Side-chain swaps in a minibinder against the protease Prp

A cysteine was the most distinctive residue of this site, as befits the target: Prp, a ribosomal processing cysteine protease from Bacillota. The binder was a helical miniprotein of 67 residues. Nothing was measured experimentally; all structures and binding effects are computational predictions.

Target sequence: MTRSKFFIRQGILVGFELRGHSGFGCFGRDIVCAAVSSAALMTANTITEIMGVPADIQEREGFLRVILTDSQANRCRDVLEGFRLHLAEMQKQYPHNIKVIYGGVTNA

Starting binder: SRRETRRRLMRWYLRELARSLEGFAANLQERLRNGDYGSDGERREIESLVAAALEVAANARAQLARD

Predicted structure:
């Protein structure tokens, strides 16, 4: 299962985090995970390469986190909302393979 | 830098892609080993999917090695 968390601060998206490759429903986990990773790559590249925003990015095996300041997030709101919508729609089709959640950066 | 960040993201993606497809292939290979298919036609279809998934994974790993 791929877990995706969208960070929200004062009603706007400020980033996201992907964690994956453990959990239940294993038969499709790798194909759906590949699709999620591809969408995440496009999103992060759009932010950093196309919009020129130096987002705070942390990556490692089975993990990606992208955090923006409030100013950066305001500039990137359309691409972040597009990614959120994309994953929310995927969750409807593959509810056992992807979980989309929302919270604050300090919401732990 | 922007170029370094793009490289880090592309490498992250290629690793995730390879791992995802290798895991998919491994699950299908277990079905083949257990005889979990309804016909010889279905068996051949599963074998074809394994081969395709491993080819994509190998391409991703080859790309990582060129870096």
């Amino acid at each position: 299962m791929t877990r995706s968390k969208f960070f929200i601060r004062q009603g706007i998206l400020v980033g996201f985090e992907l964690r994956g490759h453990s959990g239940f429903g294993c038969f499709g986990r790798d194909i759906v995970c590949a699709a999620v990773s591809s969408a995440a790559l496009m999103t992060a590249n759009t932010i950093t390469e196309i919009m020129g925003v130096p987002a705070d990015i942390q990556e490692r095996e089975g993990f990606l986190r992208v955090i923006l300041t409030d100013s950066q997030a305001n500039r990137c709101r359309d691409v972040l909302e597009g990614f959120r919508l994309h994953l929310a729609e995927m969750q409807k089709q593959y509810p056992h393979n992807i979980k989309v959640i929302y919270g604050g950066v300090t919401n732990a | 830098s922007r170029r370094e960040t793009r490289r880090r993201l592309m490498r992250w993606y290629l690793r995730e892609l390879a791992r995802s497809l290798e895991g998919f292939a491994a699950n299908l290979q277990e079905r083949l080993r257990n005889g979990d298919y309804g016909s010889d036609g279905e068996r051949r279809e599963i074998e074809s999917l394994v081969a395709a998934a491993l080819e994509v994974a190998a391409n991703a790993r080859a790309q990582l090695a060129r870096d």

The binder's first helix lay across target helices and a neighboring strand and loop. Every swap was in the binder, and each trial was made on and compared with the current lead, initially the starting design.

Trial 1 was Glu16Tyr, replacing a glutamate that hydrogen-bonded to the backbone of target Gly62. Predicted binding became far looser. The complex could not be modelled reliably, but a bulky ring probably could not take over that backbone bond.

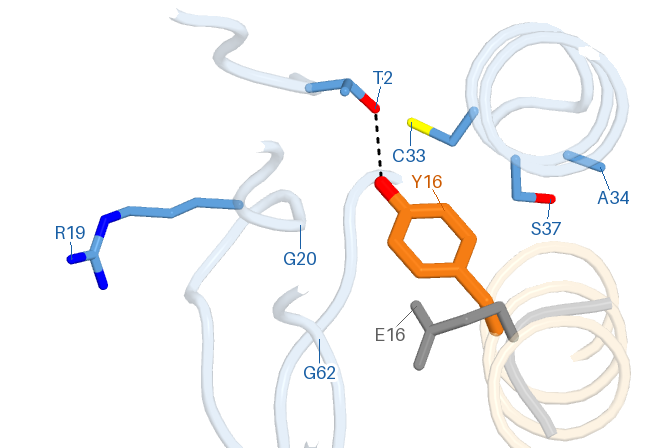
Glu16Tyr near target Ser37 and Gly62, with the old side chain gray, the new one orange and target residues blue. Dashes in these pictures mark polar contacts in a single prediction; the text counts only contacts that most of the models share.

Trial 2 was Leu17Ile + Ala25Val. The leucine only grazed target Ala34, and the alanine had no lasting contact. The modelled interface was plausibly as stable as before. Ile17 packed against Ala34, apparently too modest a gain to matter, while Val25 stayed clear. Neither was kept.

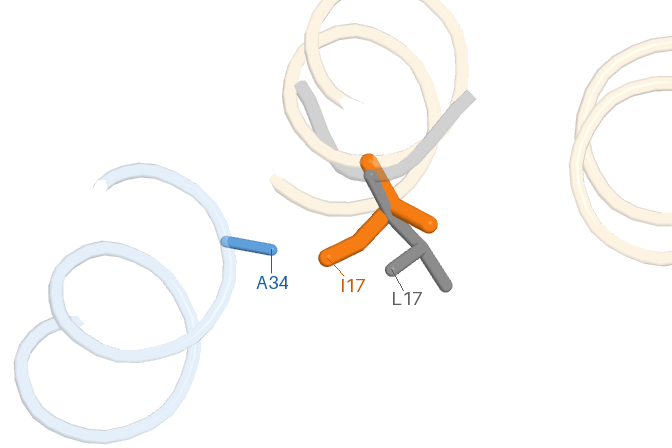
Leu17Ile beside target Ala34.

Trial 3 was Gly23Asp + Gly38Asp. The first glycine brushed target Arg29, while the second sat in a loop, off the interface. The pair made for a worse predicted binder. Asp23 rested against Arg29 without a salt bridge, Asp38 reached nothing, and binder Ser20 lost target Ala34. The helix may have shifted, or the loop may have needed glycine's flexibility.

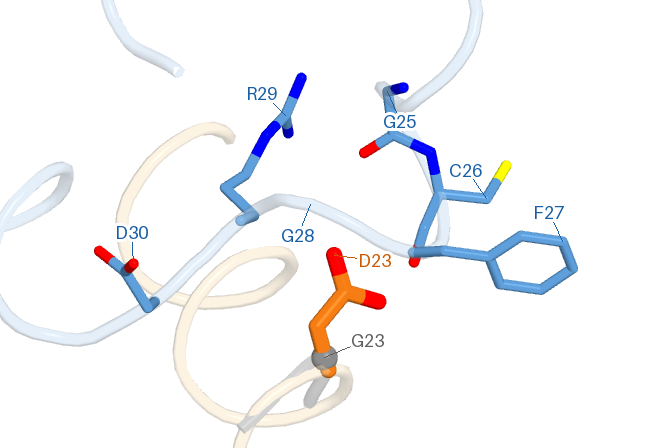
Gly23Asp near target Arg29 and Asp30.

Trial 4, Leu9Val, shortened a side chain nestled against target Ala44 and Ile57. The prediction was looser binding. Valine kept Ile57 but traded Ala44 for Leu41, and binder Thr5 lost target Thr48. This hydrophobic patch seemed to need leucine's reach.

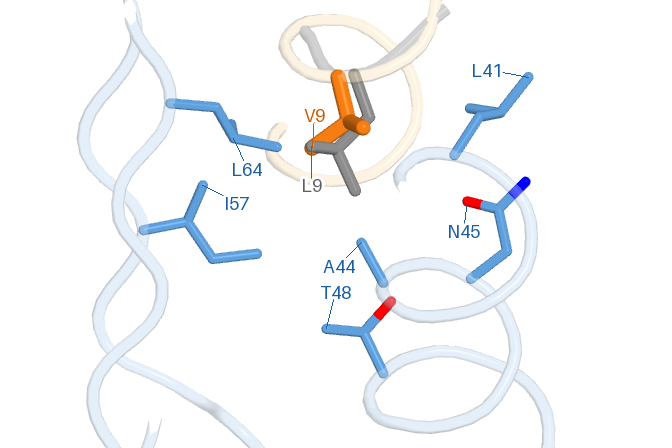
Leu9Val among target Leu41, Ala44 and Ile57.

Trial 5 was Arg19Tyr + Ser20His. The arginine had a salt bridge with target Glu61, and the serine lay against target Ala34. The modelled interface became plausibly less stable. Tyr19 met target His21 and Arg29, hydrogen-bonding to the latter through backbone, while His20 bonded to the target's Gly28 backbone and packed against Arg29, Cys33 and Ala34. These gains evidently did not pay for something else, perhaps the lost salt bridge or binder Arg2 leaving target Glu49.

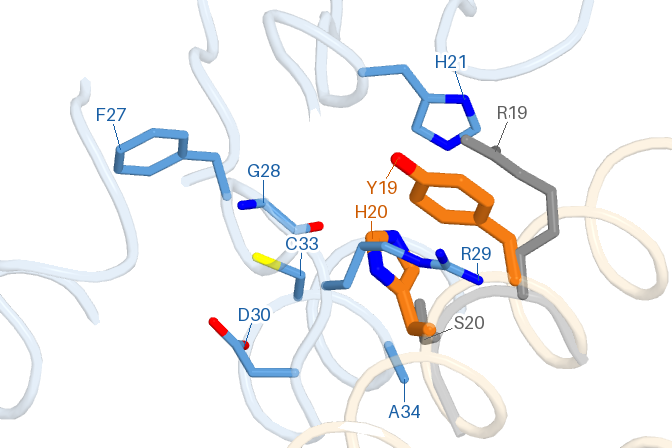
Arg19Tyr + Ser20His near target His21, Arg29, Cys33 and Ala34.

Trial 6 was Ala25His, at a position with no persistent target contact. It made for an unchanged binder in the prediction and was not kept. Histidine found no partner either, which probably explained the indifference.

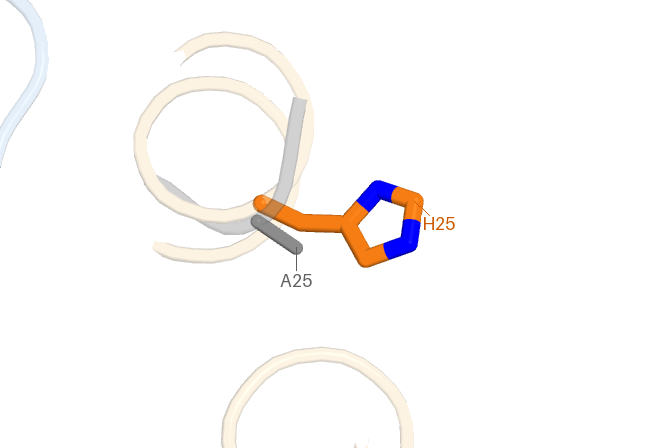
Ala25His, with no target residue close enough to draw.

Trial 7, Arg3Gln, replaced an arginine that just skimmed target Glu49. Computed binding held about steady, and the lead stood. Glutamine gave up the contact, suggesting it had been worth little.

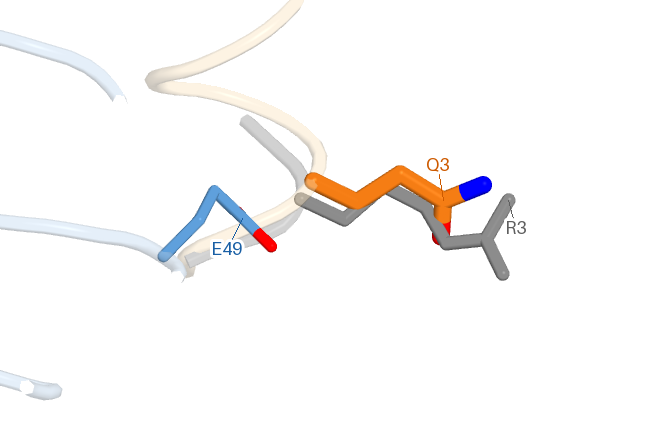
Arg3Gln near target Glu49.

Trial 8 was Tyr13Lys. The tyrosine lay over Ser37, Ser38 and Leu41 on a target helix. The predicted interface was plausibly far less stable, with no trustworthy arrangement to inspect. A flexible, charged chain was probably a poor substitute for a flat ring on this uncharged surface.

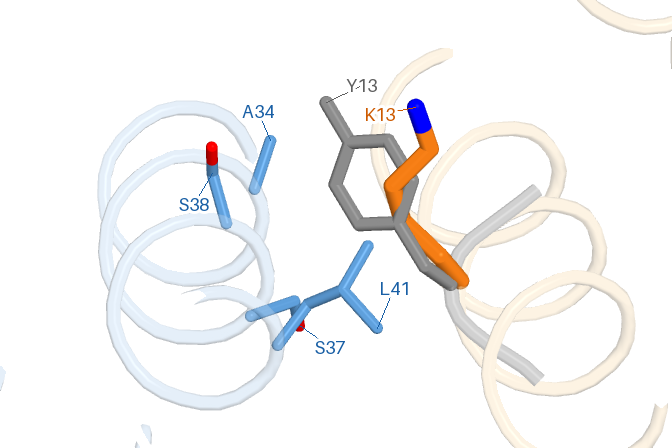
Tyr13Lys beside target Ser37, Ser38 and Leu41.

Trial 9 was Phe24His, changing a ring that leaned on target Asp30. It made for an essentially unchanged predicted binder and was left behind. His24 packed against target Ile31 and formed a backbone-to-backbone hydrogen bond with target Arg29, while binder Ser20 bonded to the target's Gly28 backbone. The new contacts may simply have offset the old.

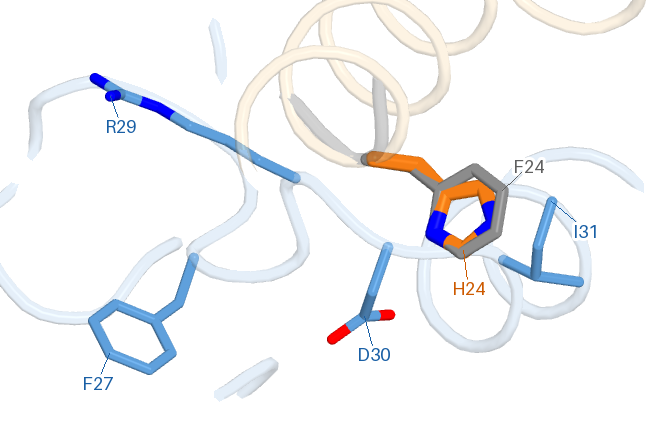
Phe24His near target Arg29, Asp30 and Ile31.

Trial 10 was Tyr13Phe + Val50Ile, pairing the ring over target Ser37, Ser38 and Leu41 with a second-helix valine off the interface. Predicted binding stayed about level, so neither was adopted. Phe13 kept the same partners and Ile50 gained none, implying that the ring mattered more than its hydroxyl.

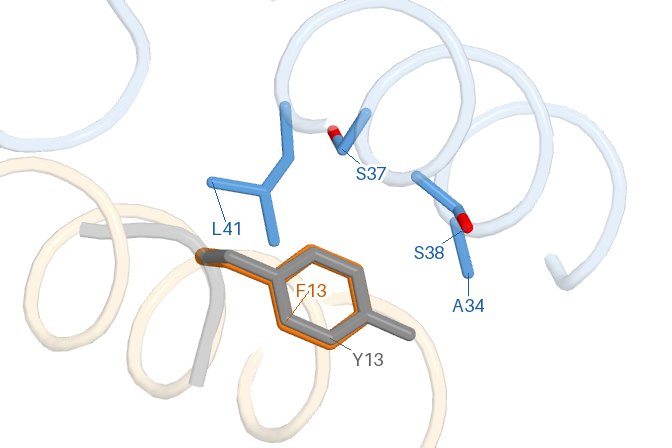
Tyr13Phe beside target Ser37, Ser38 and Leu41.

Trial 11 was Tyr13Trp + Gly23Arg, altering that same ring and the glycine that brushed target Arg29. The modelled interface was plausibly much less stable, and the binder's placement became uncertain. Tryptophan may have been too large, or the new arginine may have repelled Arg29; the trial could not separate them.

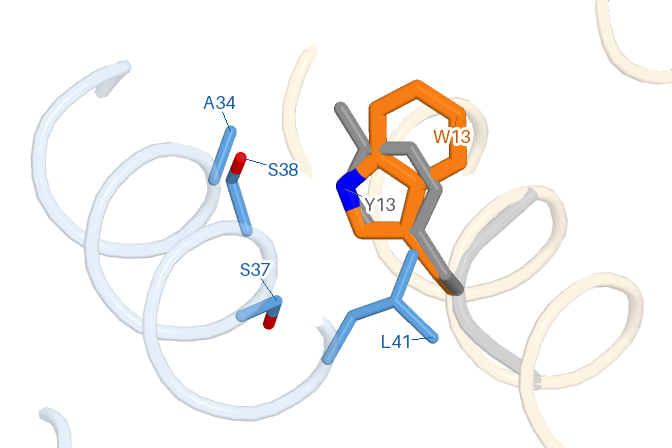
Tyr13Trp near target Ala34, Ser37, Ser38 and Leu41.

Trial 12 was Arg6Ala + Arg8Tyr. Arg6 lay against target Glu49, while Arg8 formed a salt bridge with target Glu59 and a hydrogen bond to the target's Ile57 backbone. This made for a far worse predicted binder, with no dependable bound structure. Removing positive charge opposite these glutamates was a likely cause.

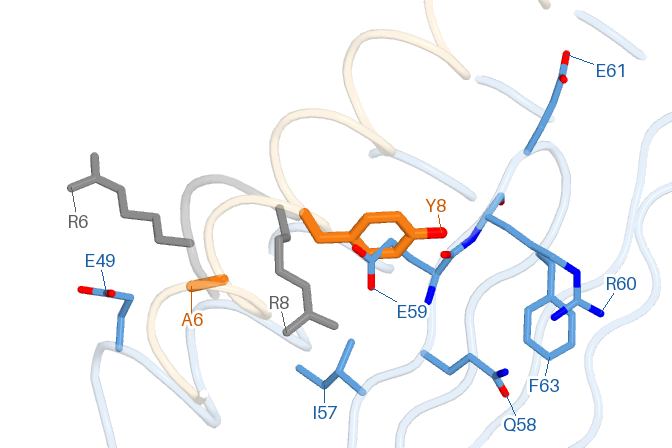
Arg6Ala + Arg8Tyr laid onto the earlier design's pose, near target Glu49, Ile57 and Glu59.

Trial 13 was Ser20Asp + Phe24Val, at residues resting on target Ala34 and Asp30 respectively. The prediction was tighter binding, and this became the current lead. Asp20 made a salt bridge with target Arg29, packed against Cys33 and Ala34, and hydrogen-bonded to the Ala34 backbone. Val24 kept Asp30, though binder Trp12 lost target Ala40. A carboxylate suits the exposed backbone NH groups near the start of a helix, which may have helped here, but neither swap was tested alone.

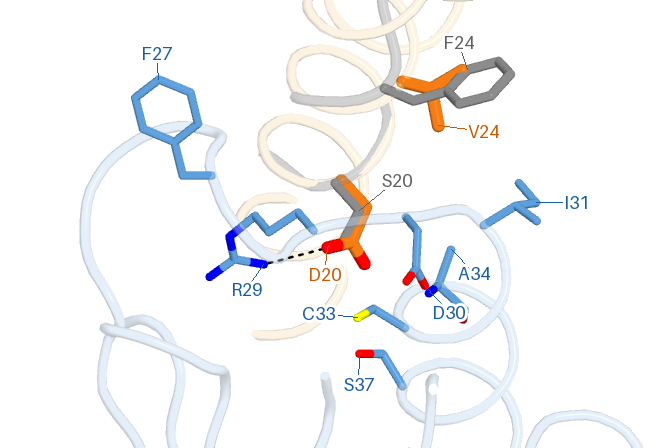
Ser20Asp + Phe24Val near target Arg29, Asp30, Cys33 and Ala34.

Trial 14 was Trp12Arg. The tryptophan packed against target Ser37, Glu59 and Leu64 and hydrogen-bonded to the backbone at Arg60 and Phe63. The computed interface was plausibly far less stable, and no convincing complex emerged. Arginine can donate hydrogen bonds, but probably could not fill the space as the broad, rigid indole did.

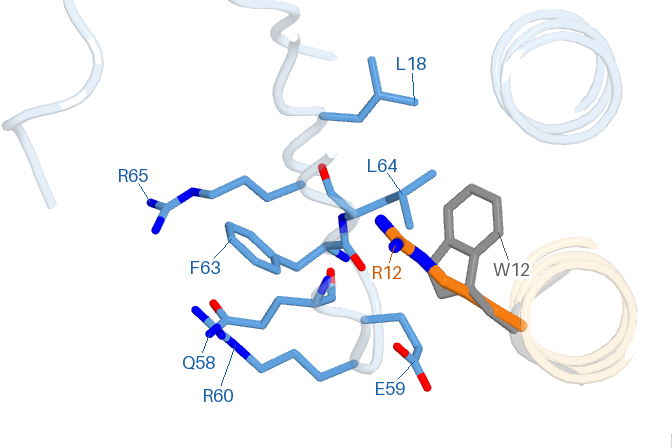
Trp12Arg laid onto the earlier design's pose, near target Glu59, Arg60, Phe63 and Leu64.

Trial 15 was Arg6Lys + Arg8Tyr. In the current lead, Arg6 had a salt bridge with target Glu49, and Arg8 still held target Glu59 and the Ile57 backbone. The pair made for a much worse predicted binder that could not be placed with confidence. Since keeping a positive charge at position 6 brought no rescue, suspicion fell on Arg8Tyr, though it was never isolated.

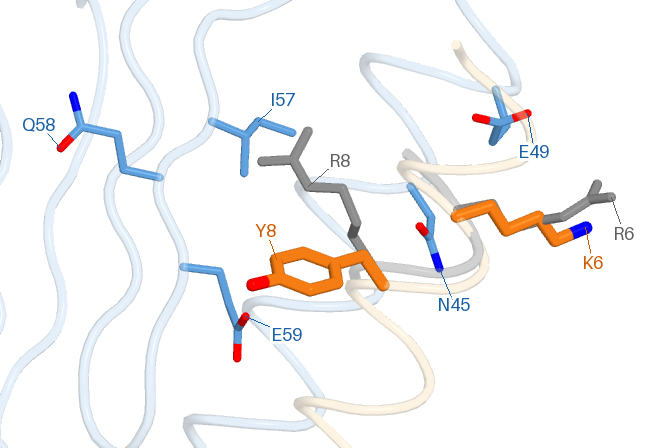
Arg6Lys + Arg8Tyr near target Glu49, Ile57 and Glu59.

Trial 16 was Glu22Leu, replacing a glutamate in marginal contact with target Cys26. Predicted binding tightened, and it became the current lead. Leu22 had no lasting target contact, although binder Val24 now also reached target Ile31. The contacts did not really explain the gain; leucine may have steadied the helix.

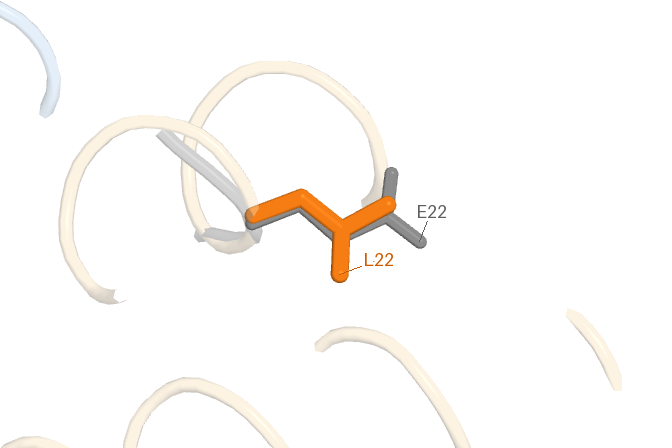
Glu22Leu, with no target residue close enough to draw.

The best design overall thus carried Ser20Asp + Glu22Leu + Phe24Val and was predicted to bind far better than the start, with a confidently modelled interface.

Final binder: SRRETRRRLMRWYLRELARDLLGVAANLQERLRNGDYGSDGERREIESLVAAALEVAANARAQLARD

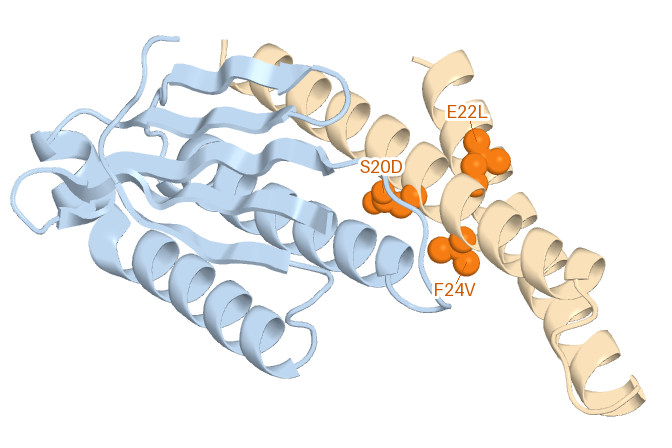
The final complex, with the target pale blue, the binder pale orange and side chains that differ from the start as orange spheres.

Overall, the predictions favored a binder helix with arginine at 8 facing target Glu59 and Ile57, leucine at 9 reaching Ala44 and Ile57, tryptophan at 12 against Leu64 and the nearby backbone, tyrosine or phenylalanine at 13 over Ser37, Ser38 and Leu41, and glutamate at 16 bonding to Gly62. Farther along, they favored aspartate at 20 by target Cys33 and Ala34 together with valine at 24 by Asp30 and Ile31, plus leucine at 22. The Asp20 salt bridge was absent from the final model, so the backbone bond looked the more durable feature. Binder positions 3, 17, 25 and 50 tolerated the swaps tried. The predictions argued against shortening Leu9, putting long positive side chains at 12 or 13, and placing tyrosine at 16 or, probably, at 8.